Student: The target is a 4Fe-4S dicluster domain-containing protein from uncultured Roseibium sp.: MTLVITSTCIDVKDGVCTTVCPVDCIYEGERMFYIHPTECIECGMCESICPVDAIRYADEVEDEQRPFLALNEAAFLGGSGTVEEPGGWKKGDKPLKDPDELSVLVKRYSKEEVV

The starting antibody Fv, with heavy (HC) and light (LC) chains each numbered sequentially, is: VH: EVQLVESGGGVVQPGGSLRLSCVASGFTFSDYNMNWVRQAPGKGLEWVAFVRNKRNKKYYAESVRGRFTISRDDSKNTVFLQMDSLRPEDTAIYYCAKESFLRGPTGYTPLMDHWGQGTLVTVSS VL: QSALTQPASVSGSPGQSITISCTGTSSDTRGFYFLSWYRQHPGEAPKAIIFDVSTRPSGISNRFSGSKFGNTASLTISGLQAEDEADYYCAALLSHRNRLFGGGTKVTVL

Predicted structure:
């Protein structure tokens, strides 16, 4: 189990969550941050400090946000289809490529947020 | 000045119930997570329960899961602990504690930085 | 679940240094990322004296220092004084869902 970054991080990317991660498992992407599913030790401090309340324990993710479980993992898939472990994030590292699935999810959550 | 004042302790028989209250002042209560921690007579500290300031998420020590319910009322700056099915081993001083992130050299670090003076619960026949 | 083991008691003479250990299991190192120390005088609430293994909150004397090596954290009190006689607890925040305290160490100033 891990923590997962969900839709309210998209295009906000506050980043304060990285300052509390003791294993540096939160990585900058193009439009959001991603939590590495096996490097994470499940301490939950990132969830507490996030100013936009974007982060959940994986087992507590709301039904409409559940696609972000797979999305956070997908950010770390290598060419072999296995989860790669980059070994920790440092500020200034090249952003990860957002998974292609993000654009589909953005359309879904943009409609829900605009009402 | 941060203050936390617990109340509602007392003597109760096994199987009984009590509701503890902790009234907070000196900070914006709705911005902070809250904990209950207990200490049996002559024993050490034991974490009991936690309530998140957002989404009202609640977590419990295994020893009290299913018997205790933590809750908060931000309009009254109060955190509660409803204790049901009390057992003699629940006899303790119960503290509420505020959780803050303190700025350190490399970022923010969580701490239970303010504690109340506690309220005594005695469970005996 | 992890346990944090502390000695039941430690004593020292005024002016000396003492060290209190806090040992986790060899298989569970998570607690040592957010490890803190609390002091409790008789009849009082606990007070935080060290957080993040080694950092002192404002107002805490530099006679208190913290460190870790492997699965053991240590609190050192130098220049021991009568007011240091108290119970001391290590605490690990494993997650919002799981917090541990060590069993406590009674410090006696001889």
């Amino acid at each position: 189990m891990t923590l997962v970054i969900t839709s309210t991080c998209i295009d906000v990317k506050d980043g304060v969550c990285t300052t509390v991660c003791p294993v540096d498992c939160i990585y900058e992407g193009e439009r959001m941050f991603y939590i590495h599913p096996t490097e994470c030790i499940e301490c939950g401090m990132c969830e507490s400090i996030c100013p936009v309340d974007a982060i959940r324990y994986a087992d507590e993710v709301e039904d409409e946000q559940r696609p972000f479980l797979a999305l956070n993992e997908a950010a770390f898939l290598g060419g072999s289809g296995t989860v790669e472990e980059p070994g920790g994030w440092k500020k200034g590292d090249k952003p990860l490529k957002d998974p292609d699935e993000l654009s589909v999810l953005v359309k879904r959550y943009s409609k829900e947020e605009v009402v | 000045e941060v203050q936390l004042v617990e109340s509602g302790g007392g003597v109760v028989q096994p199987g009984g119930s009590l509701r503890l209250s902790c009234v907070a002042s000196g900070f914006t209560f709705s911005d902070y997570n809250m904990n209950w921690v207990r200490q049996a007579p002559g024993k050490g500290l034991e974490w009991v329960a936690f309530v998140r300031n957002k989404r009202n998420k609640k977590y419990y020590a295994e020893s009290v899961r299913g018997r205790f319910t933590i809750s908060r009322d931000d309009s009254k700056n109060t955190v509660f602990l409803q204790m049901d099915s009390l057992r003699p081993e629940d006899t303790a001083i119960y503290y509420c504690a505020k959780e803050s992130f303190l700025r350190g050299p490399t970022g923010y670090t969580p701490l239970m930085d303010h504690w109340g003076q506690g309220t005594l619960v005695t469970v005996s026949s | 679940q992890s346990a944090l083991t502390q000695p039941a008691s430690v004593s020292g003479s005024p002016g000396q240094s003492i060290t209190i250990s806090c040992t986790g299991t060899s298989s569970d190192t998570r607690g040592f990322y957010f490890l803190s120390w609390y002091r409790q005088h008789p009849g009082e609430a606990p007070k935080a004296i060290i957080f993040d293994v080694s950092t002192r909150p404002s107002g805490i004397s530099n006679r208190f220092s913290g460190s870790k090596f492997g699965n053991t954290a240590s609190l050192t009190i130098s220049g021991l004084q009568a007011e240091d006689e108290a119970d001391y607890y290590c605490a690990a925040l494993l997650s919002h869902r799981n917090r541990l305290f060590g069993g406590g160490t009674k410090v006696t100033v001889l």

Tutor: All structures and binding outcomes here are computational estimates, and none has been measured.

Student: How would HC P110M with LC L94W change engagement? The proline rests on target M45, while the leucine grazes target E42 and C43.

Tutor: Predicted engagement weakens sharply. No reliable pose emerges, so contacts cannot tell us which change is responsible.

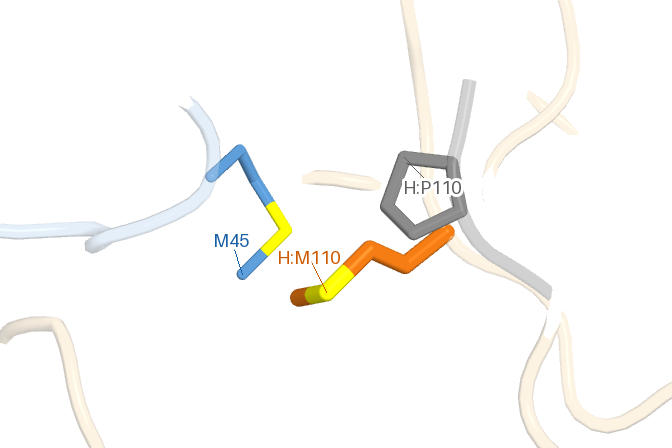
HC P110M overlaid on the earlier pose near target M45, with the old side chain gray, the new one orange and target residues blue. Dashes in these pictures mark polar contacts in a single prediction; only those that persist from model to model count as bonds in the text.

Student: Would HC F101W with LC F34L/S95G hurt binding? HC F101 contacts target V20, M45, S48 and I49, LC F34 covers target P22, C43 and M45, and LC S95 also meets that cysteine.

Tutor: Yes, it's predicted to hurt badly, leaving the pose uncertain. Resizing both aromatics around target M45 may spoil a close fit.

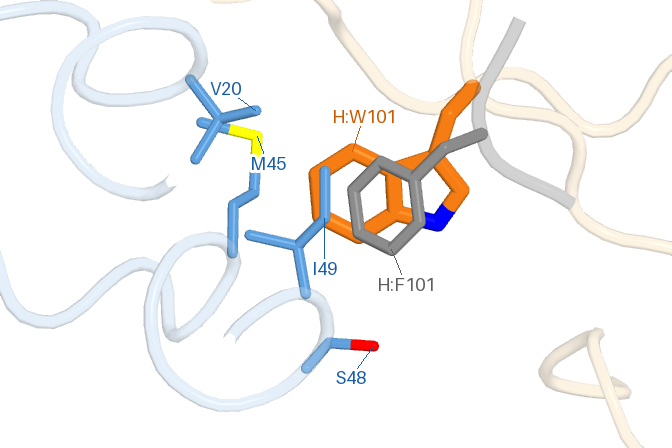
HC F101W with target V20, M45, S48 and I49.

Student: Should I prioritize HC N33Y with LC Y33F? The asparagine hydrogen-bonds to target S48, and the tyrosine lies against target P22, V23 and I41.

Tutor: No, predicted binding falls. The larger HC side chain might crowd target S48, but without a dependable pose that is a guess.

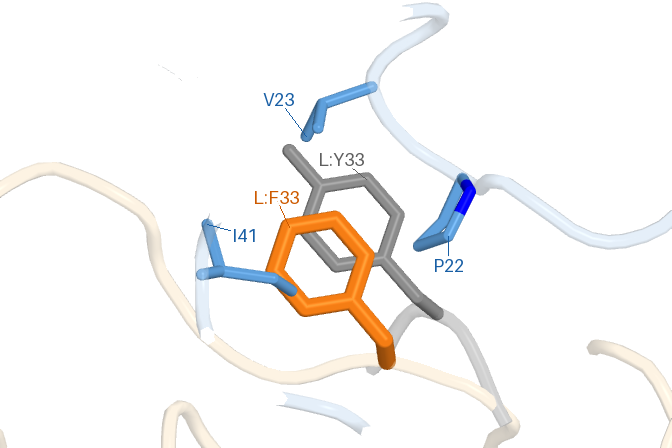
LC Y33F with target P22, V23 and I41.

Student: What would HC N33V/Y108G with LC S95P do to engagement? The original residues touch target S48, I49 and C43, respectively.

Tutor: It weakens in the model, with no clear placement. Valine cannot make the side-chain hydrogen bond, and glycine and proline may disturb the loop shapes.

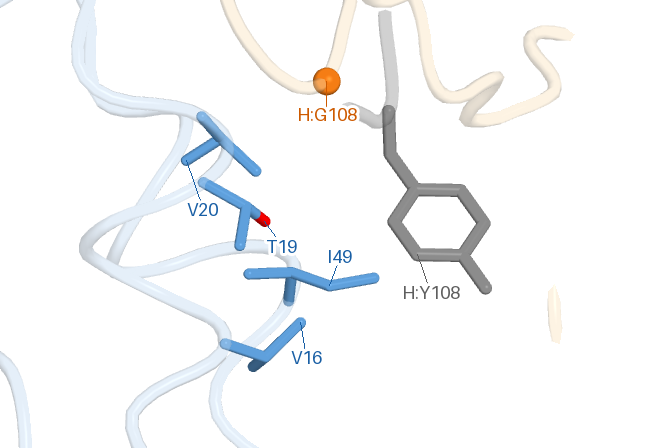
HC Y108G with target V16, T19, V20 and I49.

Student: Would HC Y108L with LC Y33P hurt? The first tyrosine leans on target I49, the second on target P22, V23 and I41.

Tutor: Yes, a large loss is predicted, and the pose is unresolved. Removing two rings plausibly leaves those nonpolar surfaces poorly covered.

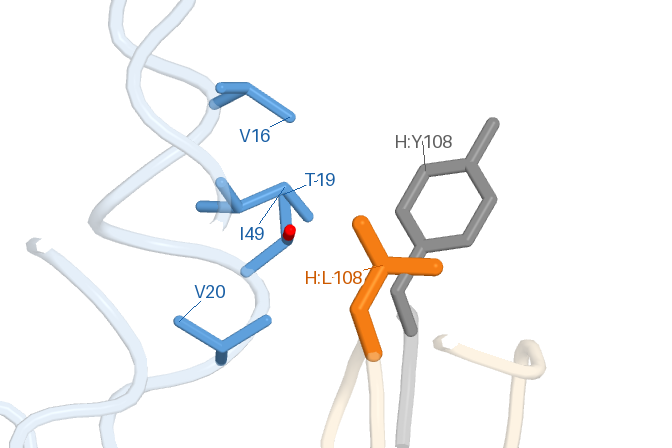
HC Y108L overlaid on the earlier pose near target V16, T19, V20 and I49.

Student: Is HC N33D/K54E/Y59I worth prioritizing? The asparagine and tyrosine hydrogen-bond to target S48 and E60, respectively, and the lysine touches target D53.

Tutor: Not particularly: predicted binding is about the same, so the starting design remains the current lead. Both hydrogen bonds disappear, and HC E54 sits near the like-charged target D53. Other contacts shift, but they don't clearly explain this tolerance.

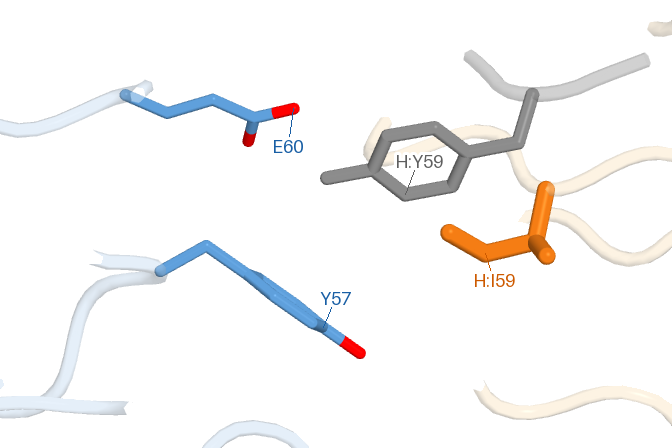
HC Y59I with target Y57 and E60.

Student: How would HC G107I with LC H96Q affect engagement? The glycine just brushes target T19. The histidine contacts target M45 and E47 and hydrogen-bonds with target C43, G44, S48 and Y57.

Tutor: It strengthens predicted engagement, and this becomes the current lead. HC I107 spans target T19, V20, C21 and P22. LC Q96 keeps the bonds to target C43, S48 and Y57 and adds one to target E47, although HC R52 loses its salt bridge to target D53. Either the added nonpolar packing or glutamine's flexible amide could explain the gain.

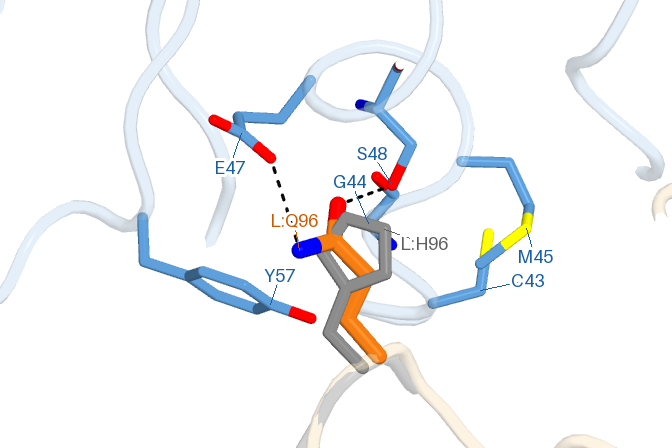
LC H96Q with target C43, G44, M45, E47, S48 and Y57.

Student: Would HC R55N with LC F34M hurt? The arginine forms salt bridges with target E47 and D53, close to target R56. The phenylalanine covers target P22, C43 and M45.

Tutor: No real effect is predicted, and the current lead stays. Asparagine hydrogen-bonds to both acids, and methionine still reaches target P22 and M45. Less repulsion from target R56 may offset the lost salt bridges.

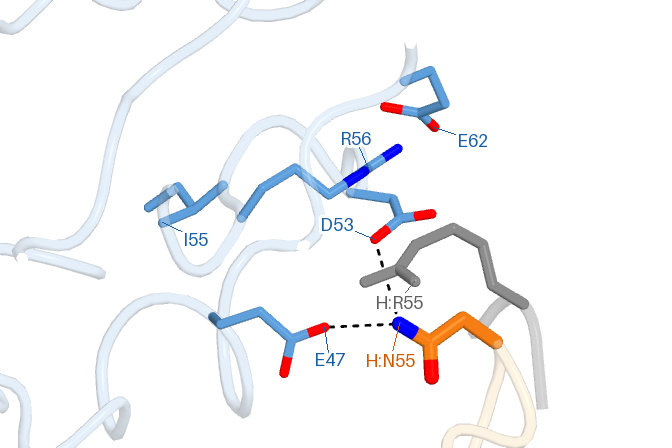
HC R55N with target E47, D53 and R56.

Student: Should HC N33K/Y59W/F101Y be a priority? The asparagine bonds to the backbone of target S48, the tyrosine meets target Y57 and E60, and the phenylalanine contacts target V20, M45, S48 and I49.

Tutor: No, computed binding drops steeply, without a trustworthy pose. All three side chains grow, so crowding is possible, and a hydroxyl may suit the phenylalanine's mostly nonpolar site poorly.

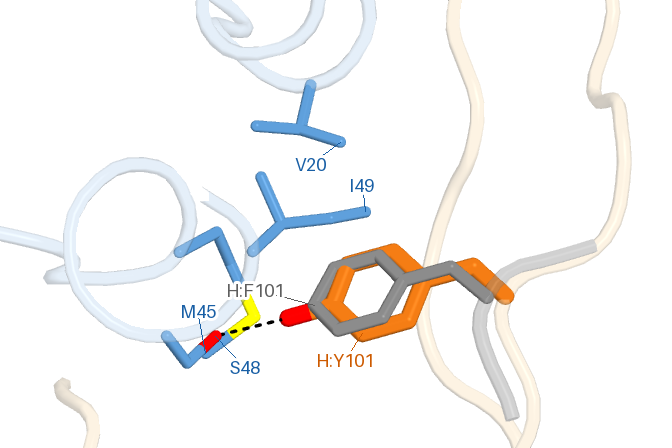
HC F101Y with target V20, M45, S48 and I49.

Student: How would engagement respond to HC K57V with LC L93H? The lysine forms a salt bridge with target E60, and the leucine touches target M45.

Tutor: It is predicted to strengthen, making this the current lead. Valine scarcely reaches target E60, while histidine keeps the contact with target M45. These contacts don't explain the improvement.

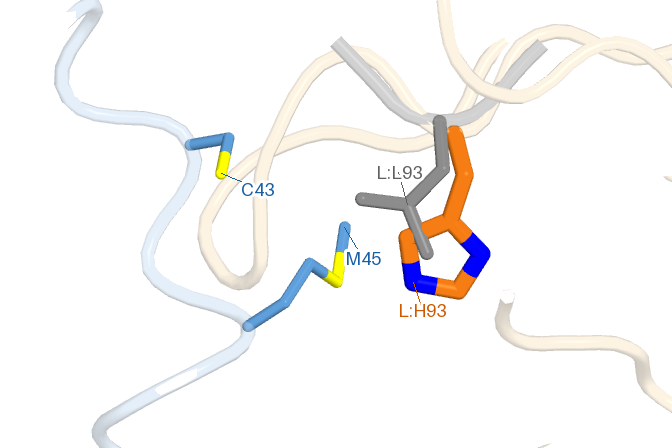
LC L93H with target C43 and M45.

Student: Would HC F101L/P110S with LC Q96V hurt? All three original residues touch target M45, and the glutamine also hydrogen-bonds to target C43 and S48.

Tutor: Yes, the predicted loss is severe, and no convincing pose remains. Smaller side chains may loosen the fit around target M45, and valine lacks glutamine's hydrogen-bonding amide.

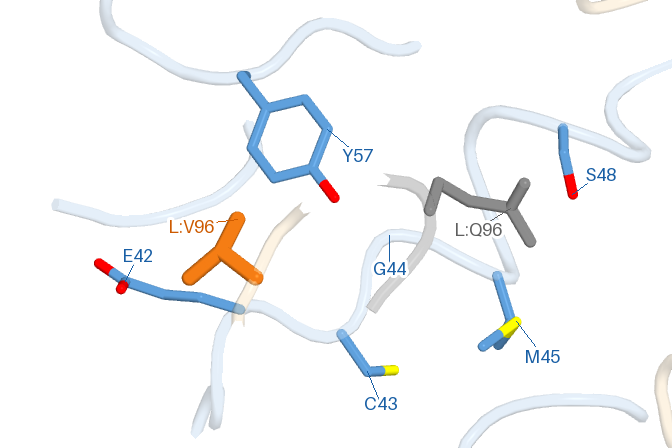
LC Q96V overlaid on the earlier pose near target C43, G44, M45 and S48.

Student: Should I favor HC V57K/I107R with LC H93L? The valine grazes target E60, the isoleucine spans target T19 through P22, and the histidine meets target M45.

Tutor: No, expected binding falls. The salt bridge to target E60 returns, but arginine covers only target V20 and P22. Its charge may suit that patch poorly, though the other two changes undo an earlier gain and could explain the drop themselves.

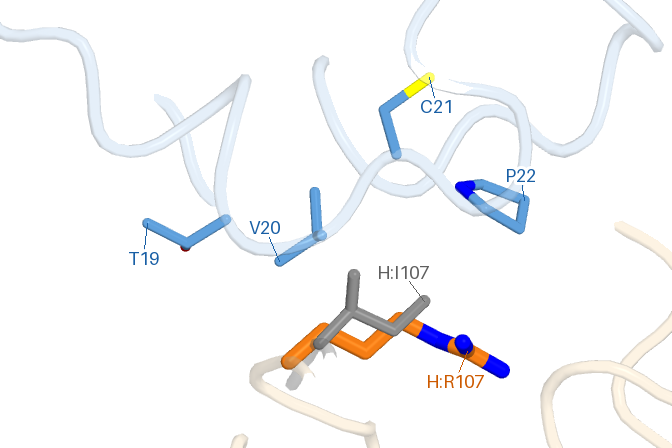
HC I107R with target T19, V20, C21 and P22.

Student: How would HC R52G/M112F with LC Y33F change engagement? The arginine pairs with target E47, the methionine has no lasting target contact, and the tyrosine lies on target P22, V23 and I41.

Tutor: Modelled engagement strengthens, and this becomes the current lead. Neither new HC residue holds a target contact, and LC F33 keeps the tyrosine's partners. Hydrogen bonds appear from HC N33 to target S48, and from HC K54 and R55 to the backbone of target S48 and I55, respectively. Removing the arginine may let its loop settle closer, but no change is tested alone.

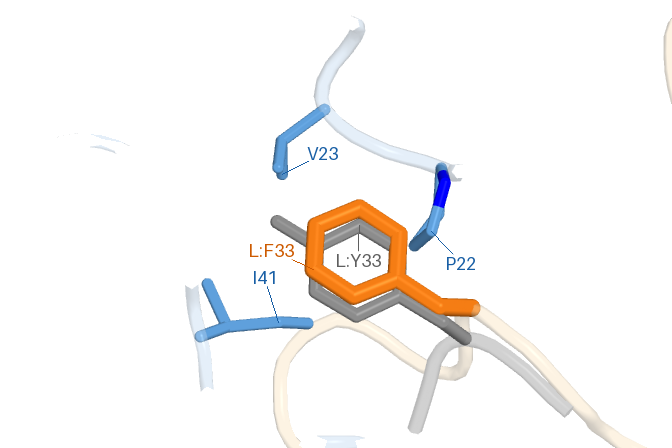
LC Y33F beside target P22, V23 and I41.

Student: Would HC Y59S/F101W hurt? The tyrosine contacts target Y57 and E60, and the phenylalanine sits among target V20, M45, S48 and I49.

Tutor: Yes, it's expected to hurt greatly, and the placement becomes unreliable. Tryptophan may be too bulky here, though shrinking the tyrosine could contribute.

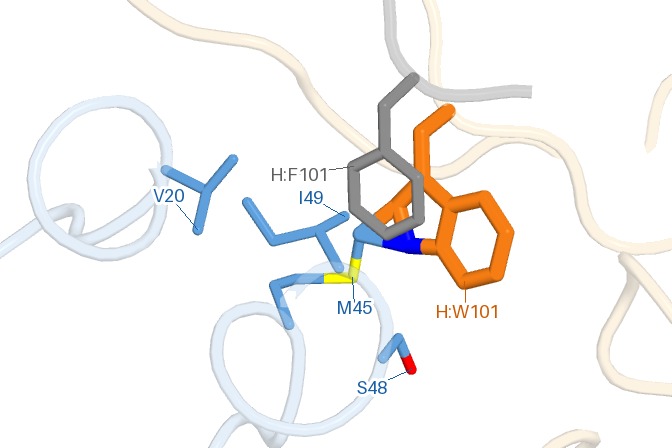
HC F101W beside target V20, M45, S48 and I49.

Student: Does HC F101N with LC Q96F/R97V deserve priority? The phenylalanine occupies that same patch, the glutamine bonds to target C43 and S48, and the arginine pairs with target D59 and E60.

Tutor: No, predicted binding falls a long way, with no credible pose. The likely cost is giving up nonpolar packing, a side-chain hydrogen bond and salt bridges together.

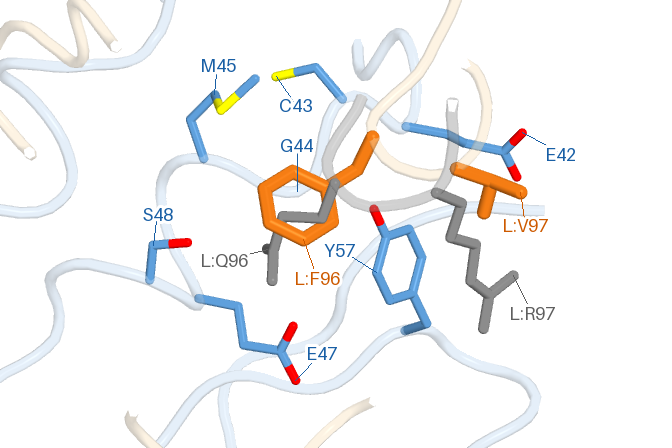
LC Q96F/R97V overlaid on the earlier pose near target C43, G44, S48 and Y57.

Student: What happens to engagement with HC Y59Q and LC F34A? The tyrosine touches target Y57 and bonds to target E60, while the phenylalanine covers target P22, C43 and M45.

Tutor: It is predicted to weaken greatly. Neither replacement maintains contact, and several hydrogen bonds to the target backbone vanish elsewhere. LC F33 picks up target C43 and M45, apparently without making up for the missing ring.

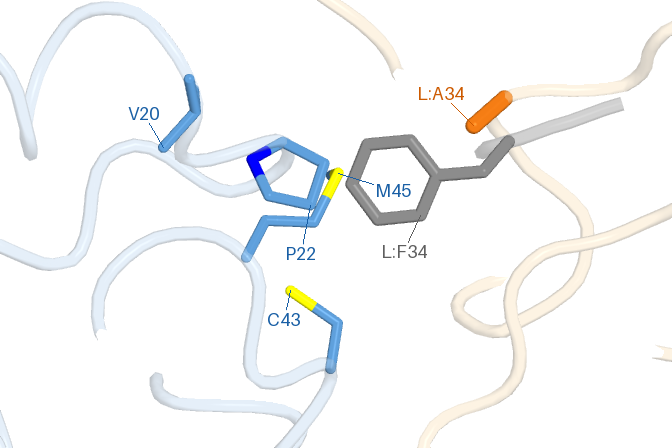
LC F34A with target V20, P22, C43 and M45.

Student: Would HC N33E/R55T hurt? The asparagine bonds to target S48. The arginine pairs with target E47 and D53 and bonds to the backbone of target I55.

Tutor: Yes, it's predicted to hurt. Glutamate still bonds to target S48, but threonine only rests against target D53, and HC K54 loses its bonds to the target backbone. Making the binder more negative beside these acids may be unfavorable.

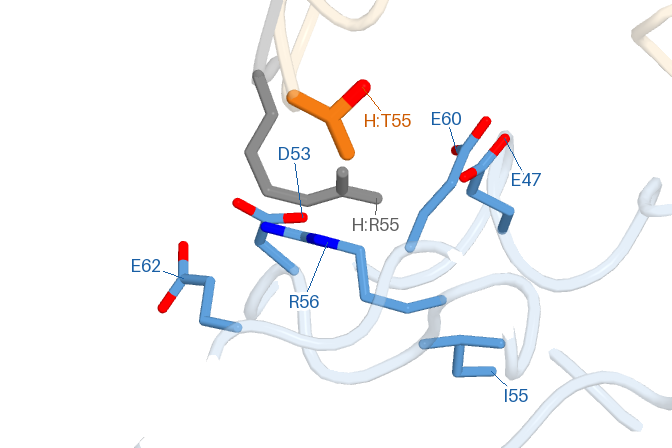
HC R55T with target E47, D53, I55 and R56.

Student: Which design comes out best overall?

Tutor: The one carrying HC R52G/K57V/G107I/M112F and LC Y33F/L93H/H96Q. It is predicted to bind far better than the start, with a confidently modelled interface: VH: EVQLVESGGGVVQPGGSLRLSCVASGFTFSDYNMNWVRQAPGKGLEWVAFVGNKRNVKYYAESVRGRFTISRDDSKNTVFLQMDSLRPEDTAIYYCAKESFLRGPTIYTPLFDHWGQGTLVTVSS VL: QSALTQPASVSGSPGQSITISCTGTSSDTRGFFFLSWYRQHPGEAPKAIIFDVSTRPSGISNRFSGSKFGNTASLTISGLQAEDEADYYCAAHLSQRNRLFGGGTKVTVL

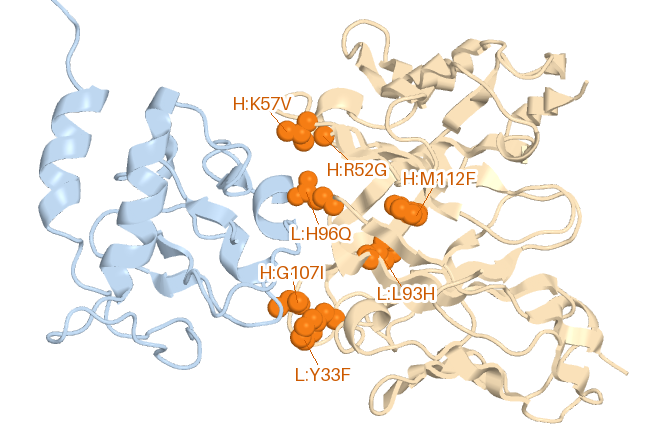
The final complex, with the target pale blue, the binder pale orange and side chains that differ from the start as orange spheres.

Student: What does this target want from a binder?

Tutor: The predictions favor close nonpolar packing over target V20, P22, M45 and I49, supplied by HC F101, I107 and P110 and LC F33 and F34. Every design replacing HC F101 fares far worse, though always alongside other changes. At LC 34, methionine appears tolerable, while leucine and alanine occur only in much poorer designs.

Around that patch, they favor hydrogen-bonding side chains near target S48, such as LC Q96 and HC N33 and K54. The target's acids meet positive or polar partners: LC R97 at target D59 and E60, and arginine or asparagine at HC 55 beside target E47 and D53. Not every salt bridge needs keeping, since those of HC R52 and K57 disappear in improved designs.

With the caution that all changes come in groups, the predictions argue against resizing HC F101 or making it polar, replacing HC Y108 or P110, and putting a nonpolar side chain at LC 96.